A tryptophan on a β-strand, with a phenylalanine, a tyrosine and a histidine nearby, gives this binding site its aromatic character. The target is a SEC-C domain-containing protein from Gammaproteobacteria, and the binder is a 76-residue miniprotein.

Target sequence: MPEAVGNSCCCGSGLACAECCQPLLSGVRQAATASALMRSRYAAFAVDDAAYLLATWHPQTRPPQLKPQDLGDVQWLSLQITDVASGGEQDQHGEVEFIARYRMNGRVESHHERSRFSRVQGQWLYVDGGLLPTTAAVKTGRNARCECGSGRKYKQCCGRRSGAYDTL

Starting binder: MKFELYRSYYGVEIYRFELENGELIEVYVAKDEDRNVYIMAYSPKRGRRLLTILKNLSELMILIMIHKLVKEFLKQ

Computed backbone of the complex, before any changes:
């Protein structure tokens, strides 16, 4: 089986998986910030890594089980982090707002969510999130993630072109 | 097919899929205090159908499940 963890770094950071999400997915390192955890969980969705999602999910809110087939049939196109509140290396709580674009059933759609994260015994964990509108009002967007050639690396770790660099 | 969150009412979220032939499929997502998630579909042509009951899902997982279940609902 291909190393899905090593090939999943399509989080829009512009880094190769080995320098971005792969160390997190493999367990070599833990996410230092809430936004780093968010990116790694997006990568886990993209490679159907249910175990990583469960391992980084707050025990009080996580599903009792999650299988790789629960994640499949989705082509993740891009991730854009649109806001971060707290969640730094010295914080115990954080929020990350993001837009994920995906293709499913032949259609490209967007998912806009503001997610909460908490650090428990030094580890950042996903707690829960709330849906946000996917309309133009949520396009606080940085044109820097468009295909303007601004120096942003499209999903180089996956070799796929995506629009998602949400930090410059 | 168009897809949107159409309405939220008393903790029930209603999504709407508009097919190319104009048929509307409504999908109702409700959560209870035990964190169970209920997903039910309806259209005038196809009737009402409970699609699944799931536990402790994130909003992103619920979205994925909605799409999967609508695809199966439409096969009928």
């Amino acid at each position: 089986m291909p190393e899905a963890v090593g090939n999943s770094c399509c989080c829009g950071s512009g880094l190769a998986c080995a320098e971005c999400c792969q160390p997190l997915l493999s367990g070599v390192r833990q996410a230092a910030t809430a936004s780093a955890l968010m990116r790694s969980r997006y990568a886990a969705f993209a490679v159907d890594d249910a175990a990583y999602l469960l391992a980084t999910w707050h025990p009080q809110t996580r599903p009792p089980q999650l299988k790789p087939q629960d994640l499949g049939d989705v082509q993740w196109l891009s991730l854009q982090i649109t806001d971060v509140a707290s969640g730094g290396e010295q914080d115990q709580h954080g929020e990350v707002e993001f837009i994920a674009r995906y293709r499913m059933n032949g259609r490209v759609e967007s998912h806009h969510e503001r997610s909460r994260f908490s650090r428990v015994q030094g580890q950042w964990l996903y707690v829960d999130g709330g849906l946000l509108p996917t309309t133009a009002a949520v396009k606080t967007g940085r044109n820097a993630r468009c295909e303007c050639g601004s120096g942003r690396k499209y999903k180089q770790c996956c070799g796929r072109r995506s629009g998602a660099y949400d930090t410059l | 097919m168009k897809f949107e969150l159409y309405r939220s009412y008393y903790g029930v979220e209603i999504y709407r899929f508009e097919l190319e032939n104009g048929e509307l499929i409504e999908v109702y997502v409700a959560k209870d205090e035990d964190r169970n998630v209920y997903i039910m579909a309806y259209s005038p042509k196809r009737g009402r159908r409970l699609l699944t009951i799931l536990k402790n899902l994130s909003e992103l997982m619920i979205l994925i499940m909605i799409h999967k279940l609508v695809k199966e609902f439409l096969k009928q």

Nothing here is measured in a lab: every structure and outcome is a computed prediction. The starting binder lays its helix across target F45, W76, Y102 and H111. Each candidate makes edits to the current lead, the best binder so far.

## Candidate 1

Q: Strand residue S8 has no steady contact, while helix residue L63 rests against target Y102 and H111. Does S8→M + L63→E send predicted binding up, down or leave it flat?

A: Up, and both edits carry forward. The pose shifts, E63 hydrogen-bonds to target Y102 and H111, and M8 grazes target R142. Glutamate plausibly suits those polar rings, but either edit could be responsible.

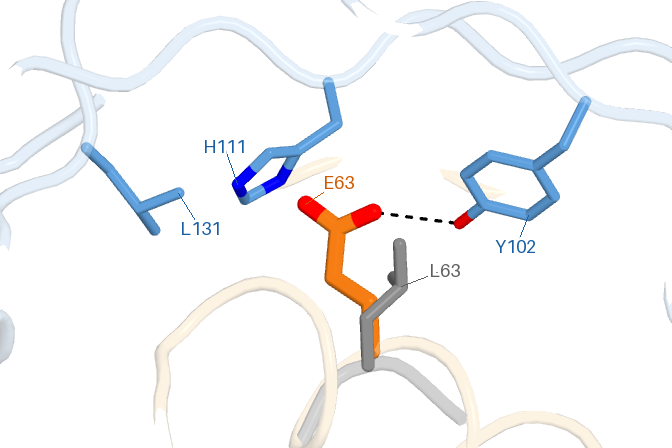
L63→E beside target Y102 and H111, with the old binder laid onto the new pose (old side chain gray, new orange, target blue). Throughout, dashed lines are the polar contacts of just the one model drawn; the text counts only contacts that most of the models share.

## Candidate 2

Q: Strand residue R35 hydrogen-bonds to the backbone of target Q60. Is R35→Q predicted to be beneficial, detrimental or neutral?

A: Neutral, so the current lead stays. Q35 only brushes target Q60 and T61, and the pose shifts. The arginine's bond appears dispensable.

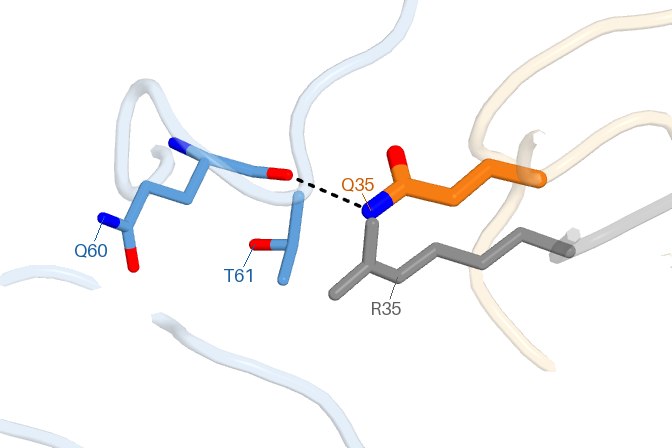
R35→Q beside target Q60 and T61.

## Candidate 3

Q: Helix residue L60 sits against target F45, W76 and H111. In what direction, if any, does L60→M move modelled binding?

A: Upward, giving a new lead. M60 keeps those partners and reaches target F98, while the shifted pose brings binder strands against target R107 and L131. Methionine's longer, flexible chain probably fills this aromatic pocket better.

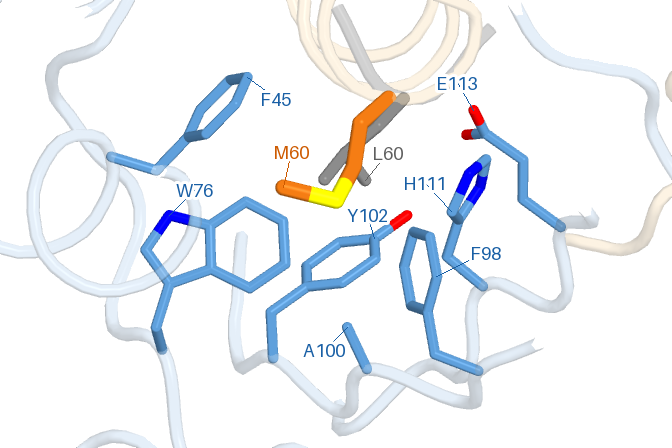
L60→M among target F45, W76, F98 and H111.

## Candidate 4

Q: Strand residue E4 forms a salt bridge with target K139, and loop residue L57 touches target P63. Helix residue K68 meets target M104 and hydrogen-bonds to the target backbone at Q69 and G72. Does E4→R + L57→N + K68→T hurt predicted binding?

A: Yes, it hurts, and the edits are dropped. R4 has no stable partner, while N57 and T68 make only glancing contacts. Losing the salt bridge or backbone bonds may explain the decline.

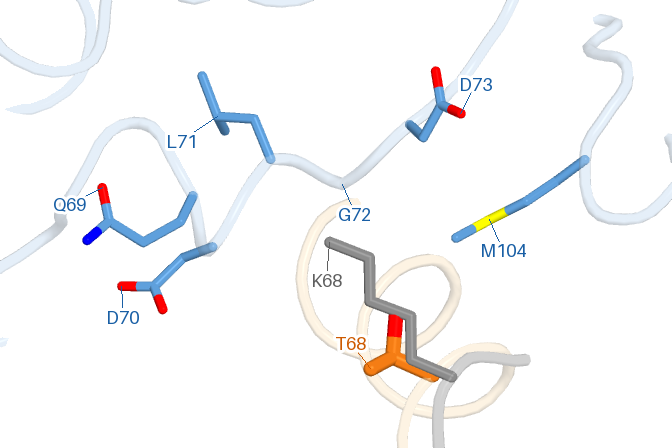
K68→T near target Q69, G72 and M104.

## Candidate 5

Q: Strand residue R7 has no steady contact, and helix residue E63 hydrogen-bonds to target Y102 and H111. In your opinion, does R7→H + E63→W push predicted affinity up or down?

A: Far down, so the current lead stays. No reliable pose emerges. Tryptophan may be too bulky beside the target's rings, though its effect is not isolated.

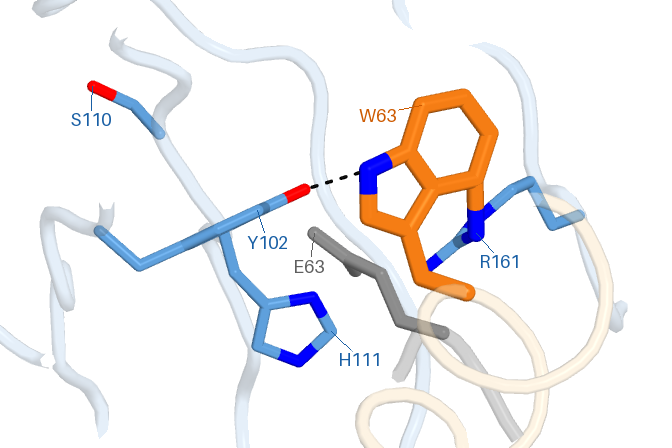
E63→W near target Y102, S110 and H111.

## Candidate 6

Q: Loop residue E33 makes no lasting target contact. Going by predicted binding, is E33→K one to keep or toss?

A: Either, as it scarcely changes, and the current lead stays. K33 also finds no partner, which probably explains why reversing the charge matters so little.

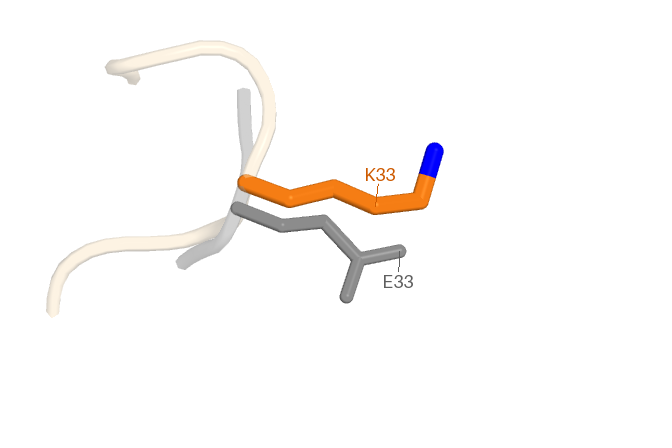
E33→K, with no target residue close enough to draw.

## Candidate 7

Q: Strand residue M8 now lies against target L131 and P133, and helix residue M60 occupies the aromatic pocket. Is computed binding up, down or flat with M8→Q + M60→R?

A: Sharply down, and both edits are discarded. The binder cannot be placed with confidence. Burying arginine's charge in a largely nonpolar pocket is a likely cost, and the polar Q8 may add to it.

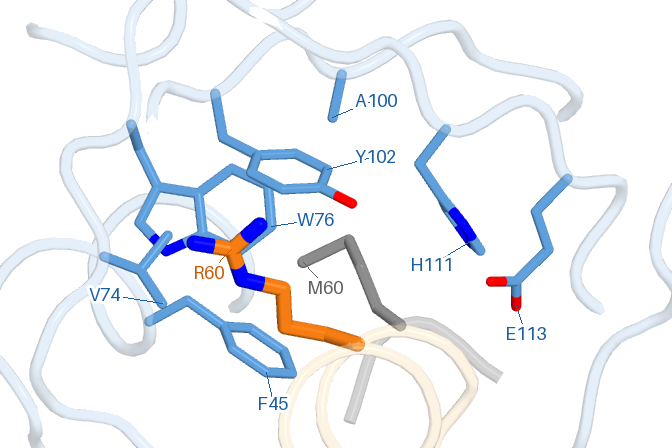
M60→R laid onto the earlier design's pose, among target F45, W76 and H111.

## Candidate 8

Q: Helix residue M61 contacts target F45, L66 and L71, while V12 (strand) and I66 (helix) have no steady partners. Which label fits the prediction for V12→I + M61→I + I66→V: beneficial, detrimental or neutral?

A: Beneficial, and all three carry forward. I61 adds target W57 to the old contacts, and binder K68 gains a salt bridge with target D73. Branched isoleucine may fit this hydrophobic patch better, although the other edits could act through the binder's fold.

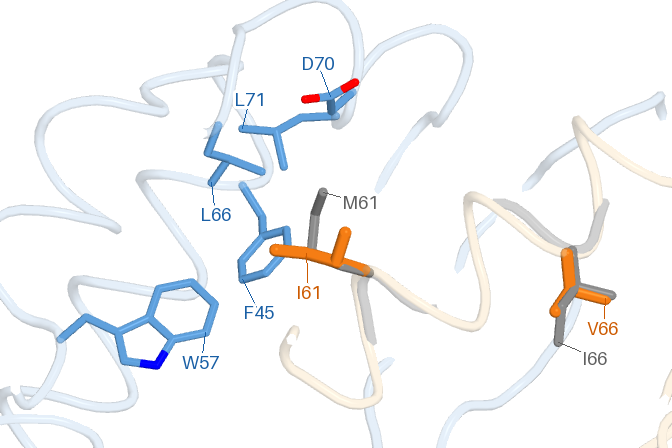
M61→I + I66→V with target F45, W57, L66 and L71.

## Candidate 9

Q: On the first strand, K2 grazes target R107 and F3 leans on target E109. Helix residue M65 touches target D70. Which way, if any, does K2→R + F3→V + M65→V move predicted binding?

A: Steeply downward, so the current lead stays. R2 puts positive charge close to target R107. V3 makes a backbone hydrogen bond to that arginine, but both valines lose the old packing. Repulsion and shorter side chains may both contribute.

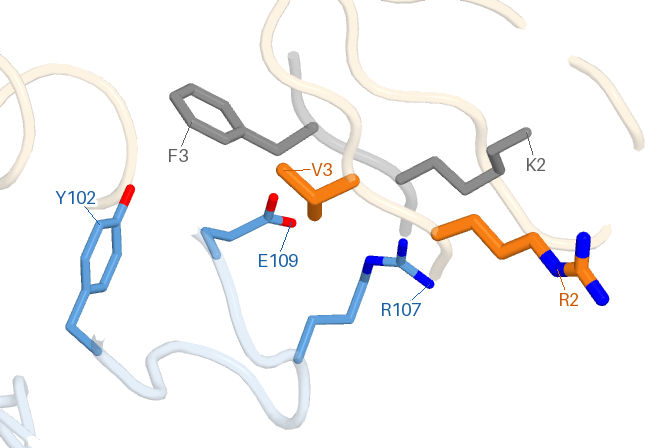
K2→R + F3→V near target R107 and E109.

## Candidate 10

Q: Strand residue K55 touches target P64. On the helix, H67 hydrogen-bonds to target Y102, and K68 bonds to target D73 and the nearby backbone. Does K55→S + H67→Y + K68→V hurt modelled binding?

A: Yes, badly, and none is kept. S55 still touches target P64, but Y67 lies against target M104 and N105 without the old hydrogen bond, and V68 loses contact. The helix's missing polar links are the likely cause.

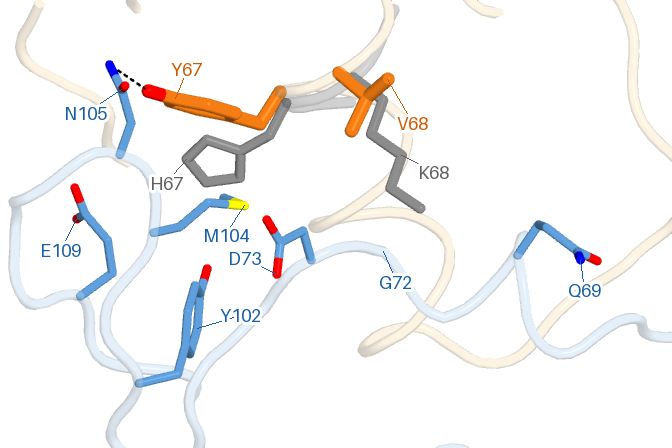
H67→Y + K68→V near target D73, Y102 and M104.

## Candidate 11

Q: Strand residue E13 rests on target L131, and helix residue M65 on target D70. Would you expect E13→K + M65→E to push computed affinity up or down?

A: Down, so the current lead stays. K13 still meets target L131, but E65 sets a negative charge beside target D70. Repulsion between the carboxylates is a reasonable suspect.

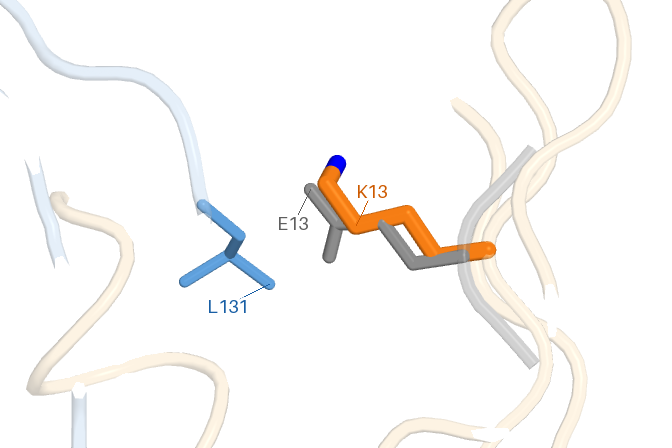
E13→K beside target L131.

## Candidate 12

Q: Loop residue L57 touches target P63, and the binder's E63 hydrogen-bonds to target Y102 and H111. Keep or toss L57→N + E63→V?

A: Either. Predicted binding is about the same, and the current lead stays. V63 loses those bonds, while N57 hydrogen-bonds to target W57, T61, Y126 and V127, partly through backbone atoms. Gains may offset losses, or neither may matter much.

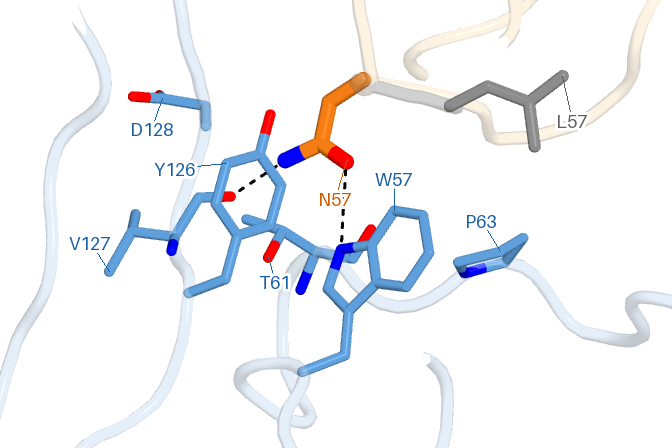
L57→N among target W57, T61, Y126 and V127.

## Candidate 13

Q: Strand residues F3 and L5 contact target E109 and L131 respectively, and binder M60 sits in the aromatic pocket. Up, down or flat: what is predicted for F3→V + L5→V + M60→G?

A: Far down, with no dependable pose, and the edits are dropped. Glycine would empty the pocket and could weaken the helix, though the trimmed strand residues may share the blame.

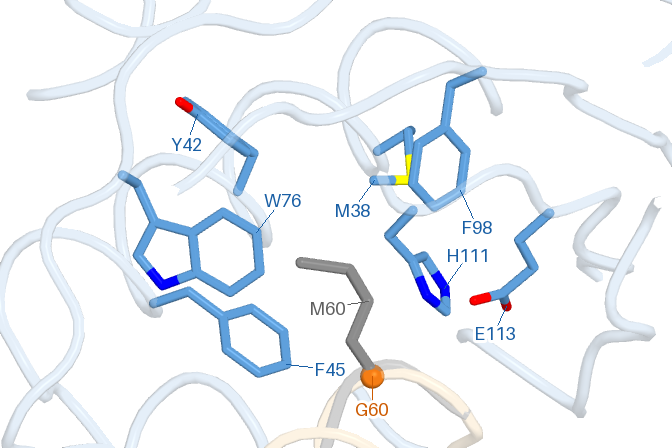
M60→G laid onto the earlier design's pose, among target F45, W76 and F98.

## Candidate 14

Q: On the helix, I61 contacts target F45, W57, L66 and L71, while H67 hydrogen-bonds to target Y102. Is I61→M + H67→N beneficial, detrimental or neutral for modelled binding?

A: Strongly detrimental, so the current lead stays. M61 loses target W57, and N67 touches only target M104. Since earlier leads carry methionine at 61, suspicion falls more on the lost histidine bond, though neither edit is tested alone.

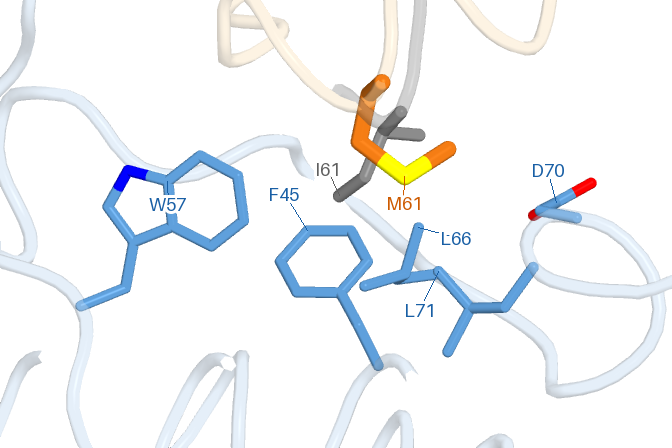
I61→M among target F45, W57, L66 and L71.

## Candidate 15

Q: Helix residue E63 hydrogen-bonds to target Y102 and H111. In what direction, if any, does E63→I move predicted binding?

A: It stays put, as does the current lead. I63 rests against target Y102 without either bond. This single edit suggests that those bonds are optional, perhaps because they only just repay the cost of stripping water from glutamate.

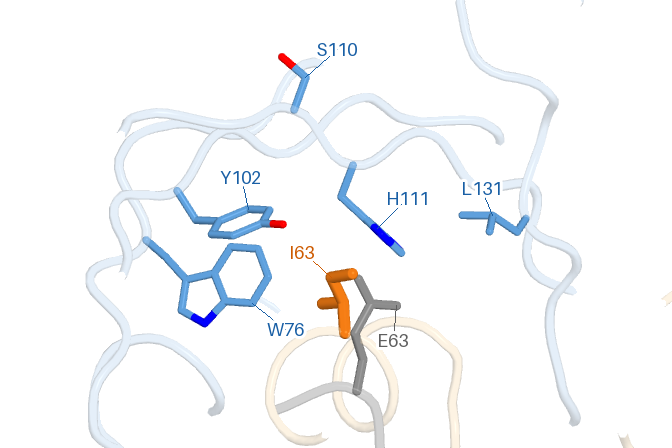
E63→I beside target Y102 and H111.

## Candidate 16

Q: Loop residue Y10 has no steady contact, and strand residue Y15 skims target L131. Does Y10→P + Y15→F hurt computed binding?

A: No, it helps, and both edits carry forward. F15 settles against target L131, while P10 has no regular partner. Removing the hydroxyl may favor contact with leucine, and proline may stiffen the loop, but their effects cannot be separated.

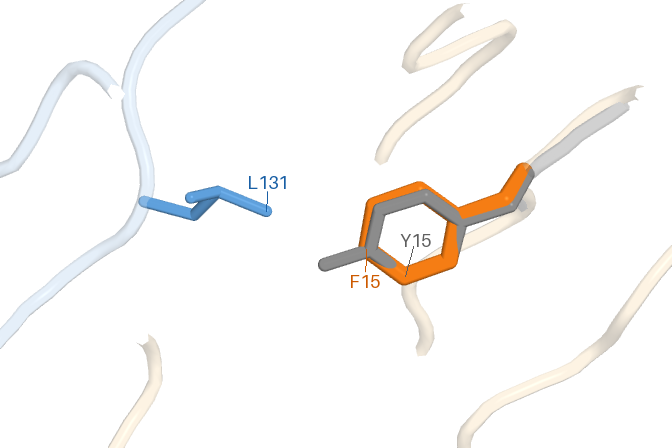
Y15→F beside target L131.

## Candidate 17

Q: Strand residue F3 touches target E109. On the helix, M60 fills the aromatic pocket and E63 bonds to target Y102 and H111. In your view, does F3→H + M60→Y + E63→H push predicted affinity up or down?

A: Down by a wide margin, so the current lead stays. There is no trustworthy pose to explain it, but new rings at binder positions 60 and 63 could crowd the target's own.

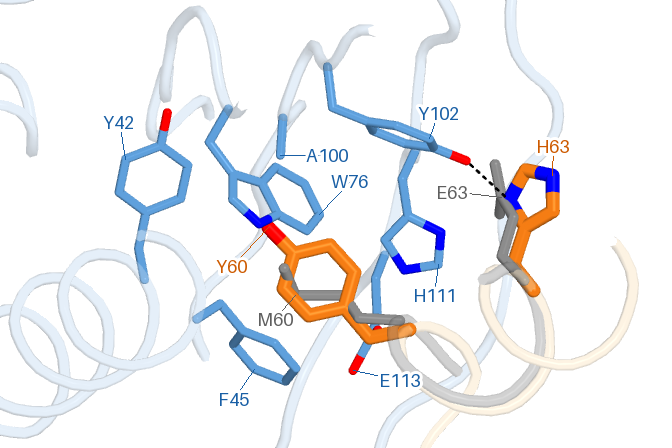
M60→Y + E63→H among target F45, W76, Y102 and H111.

## Candidate 18

Q: Strand residue E13 touches target L131. In the loops, E20 has no steady partner and L57 meets target P63. On predicted binding, keep or toss E13→F + E20→G + L57→Y?

A: Either, since it is essentially unaffected, and the current lead stays. F13 still touches target L131, while Y57 contacts target P63 and L66 and hydrogen-bonds to target D70. The added contacts bring no clear benefit.

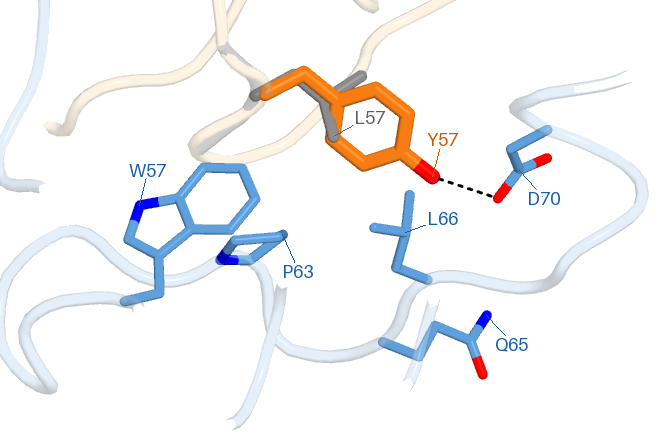
L57→Y near target P63, L66 and D70.

## The final design

Candidate 16 is the overall best, with a confidently modelled interface and far better predicted binding than the start. It carries S8→M + Y10→P + V12→I + Y15→F + L60→M + M61→I + L63→E + I66→V.

Final binder: MKFELYRMYPGIEIFRFELENGELIEVYVAKDEDRNVYIMAYSPKRGRRLLTILKNLSEMIIEIMVHKLVKEFLKQ

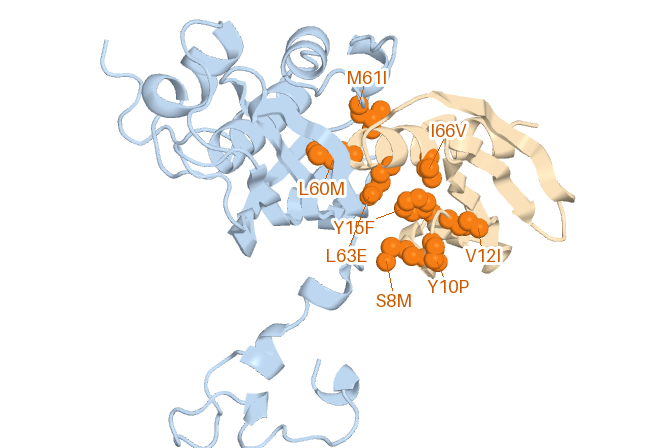
The final complex, with the target pale blue, the binder pale orange and side chains that differ from the start as orange spheres.

## What this target wants

The predictions favor a binder helix with a hydrophobic face. The clearest preference is flexible methionine at 60, among target F45, W76, F98 and H111. Beside it, binder I61 covers target F45, W57, L66 and L71, and binder I64 meets target V74, W76 and M104.

Farther along the helix, they favor polar links: histidine at 67 for target Y102, and lysine at 68 for target D73 and the neighboring backbone. On the strands, they favor nonpolar residues at 5, 8 and 15 around target L131, and phenylalanine at 3 against target E109. These preferences rest on combined edits.

Binder position 63 accepts glutamate or isoleucine, and 33, 35 and 57 also appear tolerant. Judging again from combined edits, the predictions disfavor arginine, glycine or tyrosine at 60, rings at 63, and like charges beside target D70 or R107.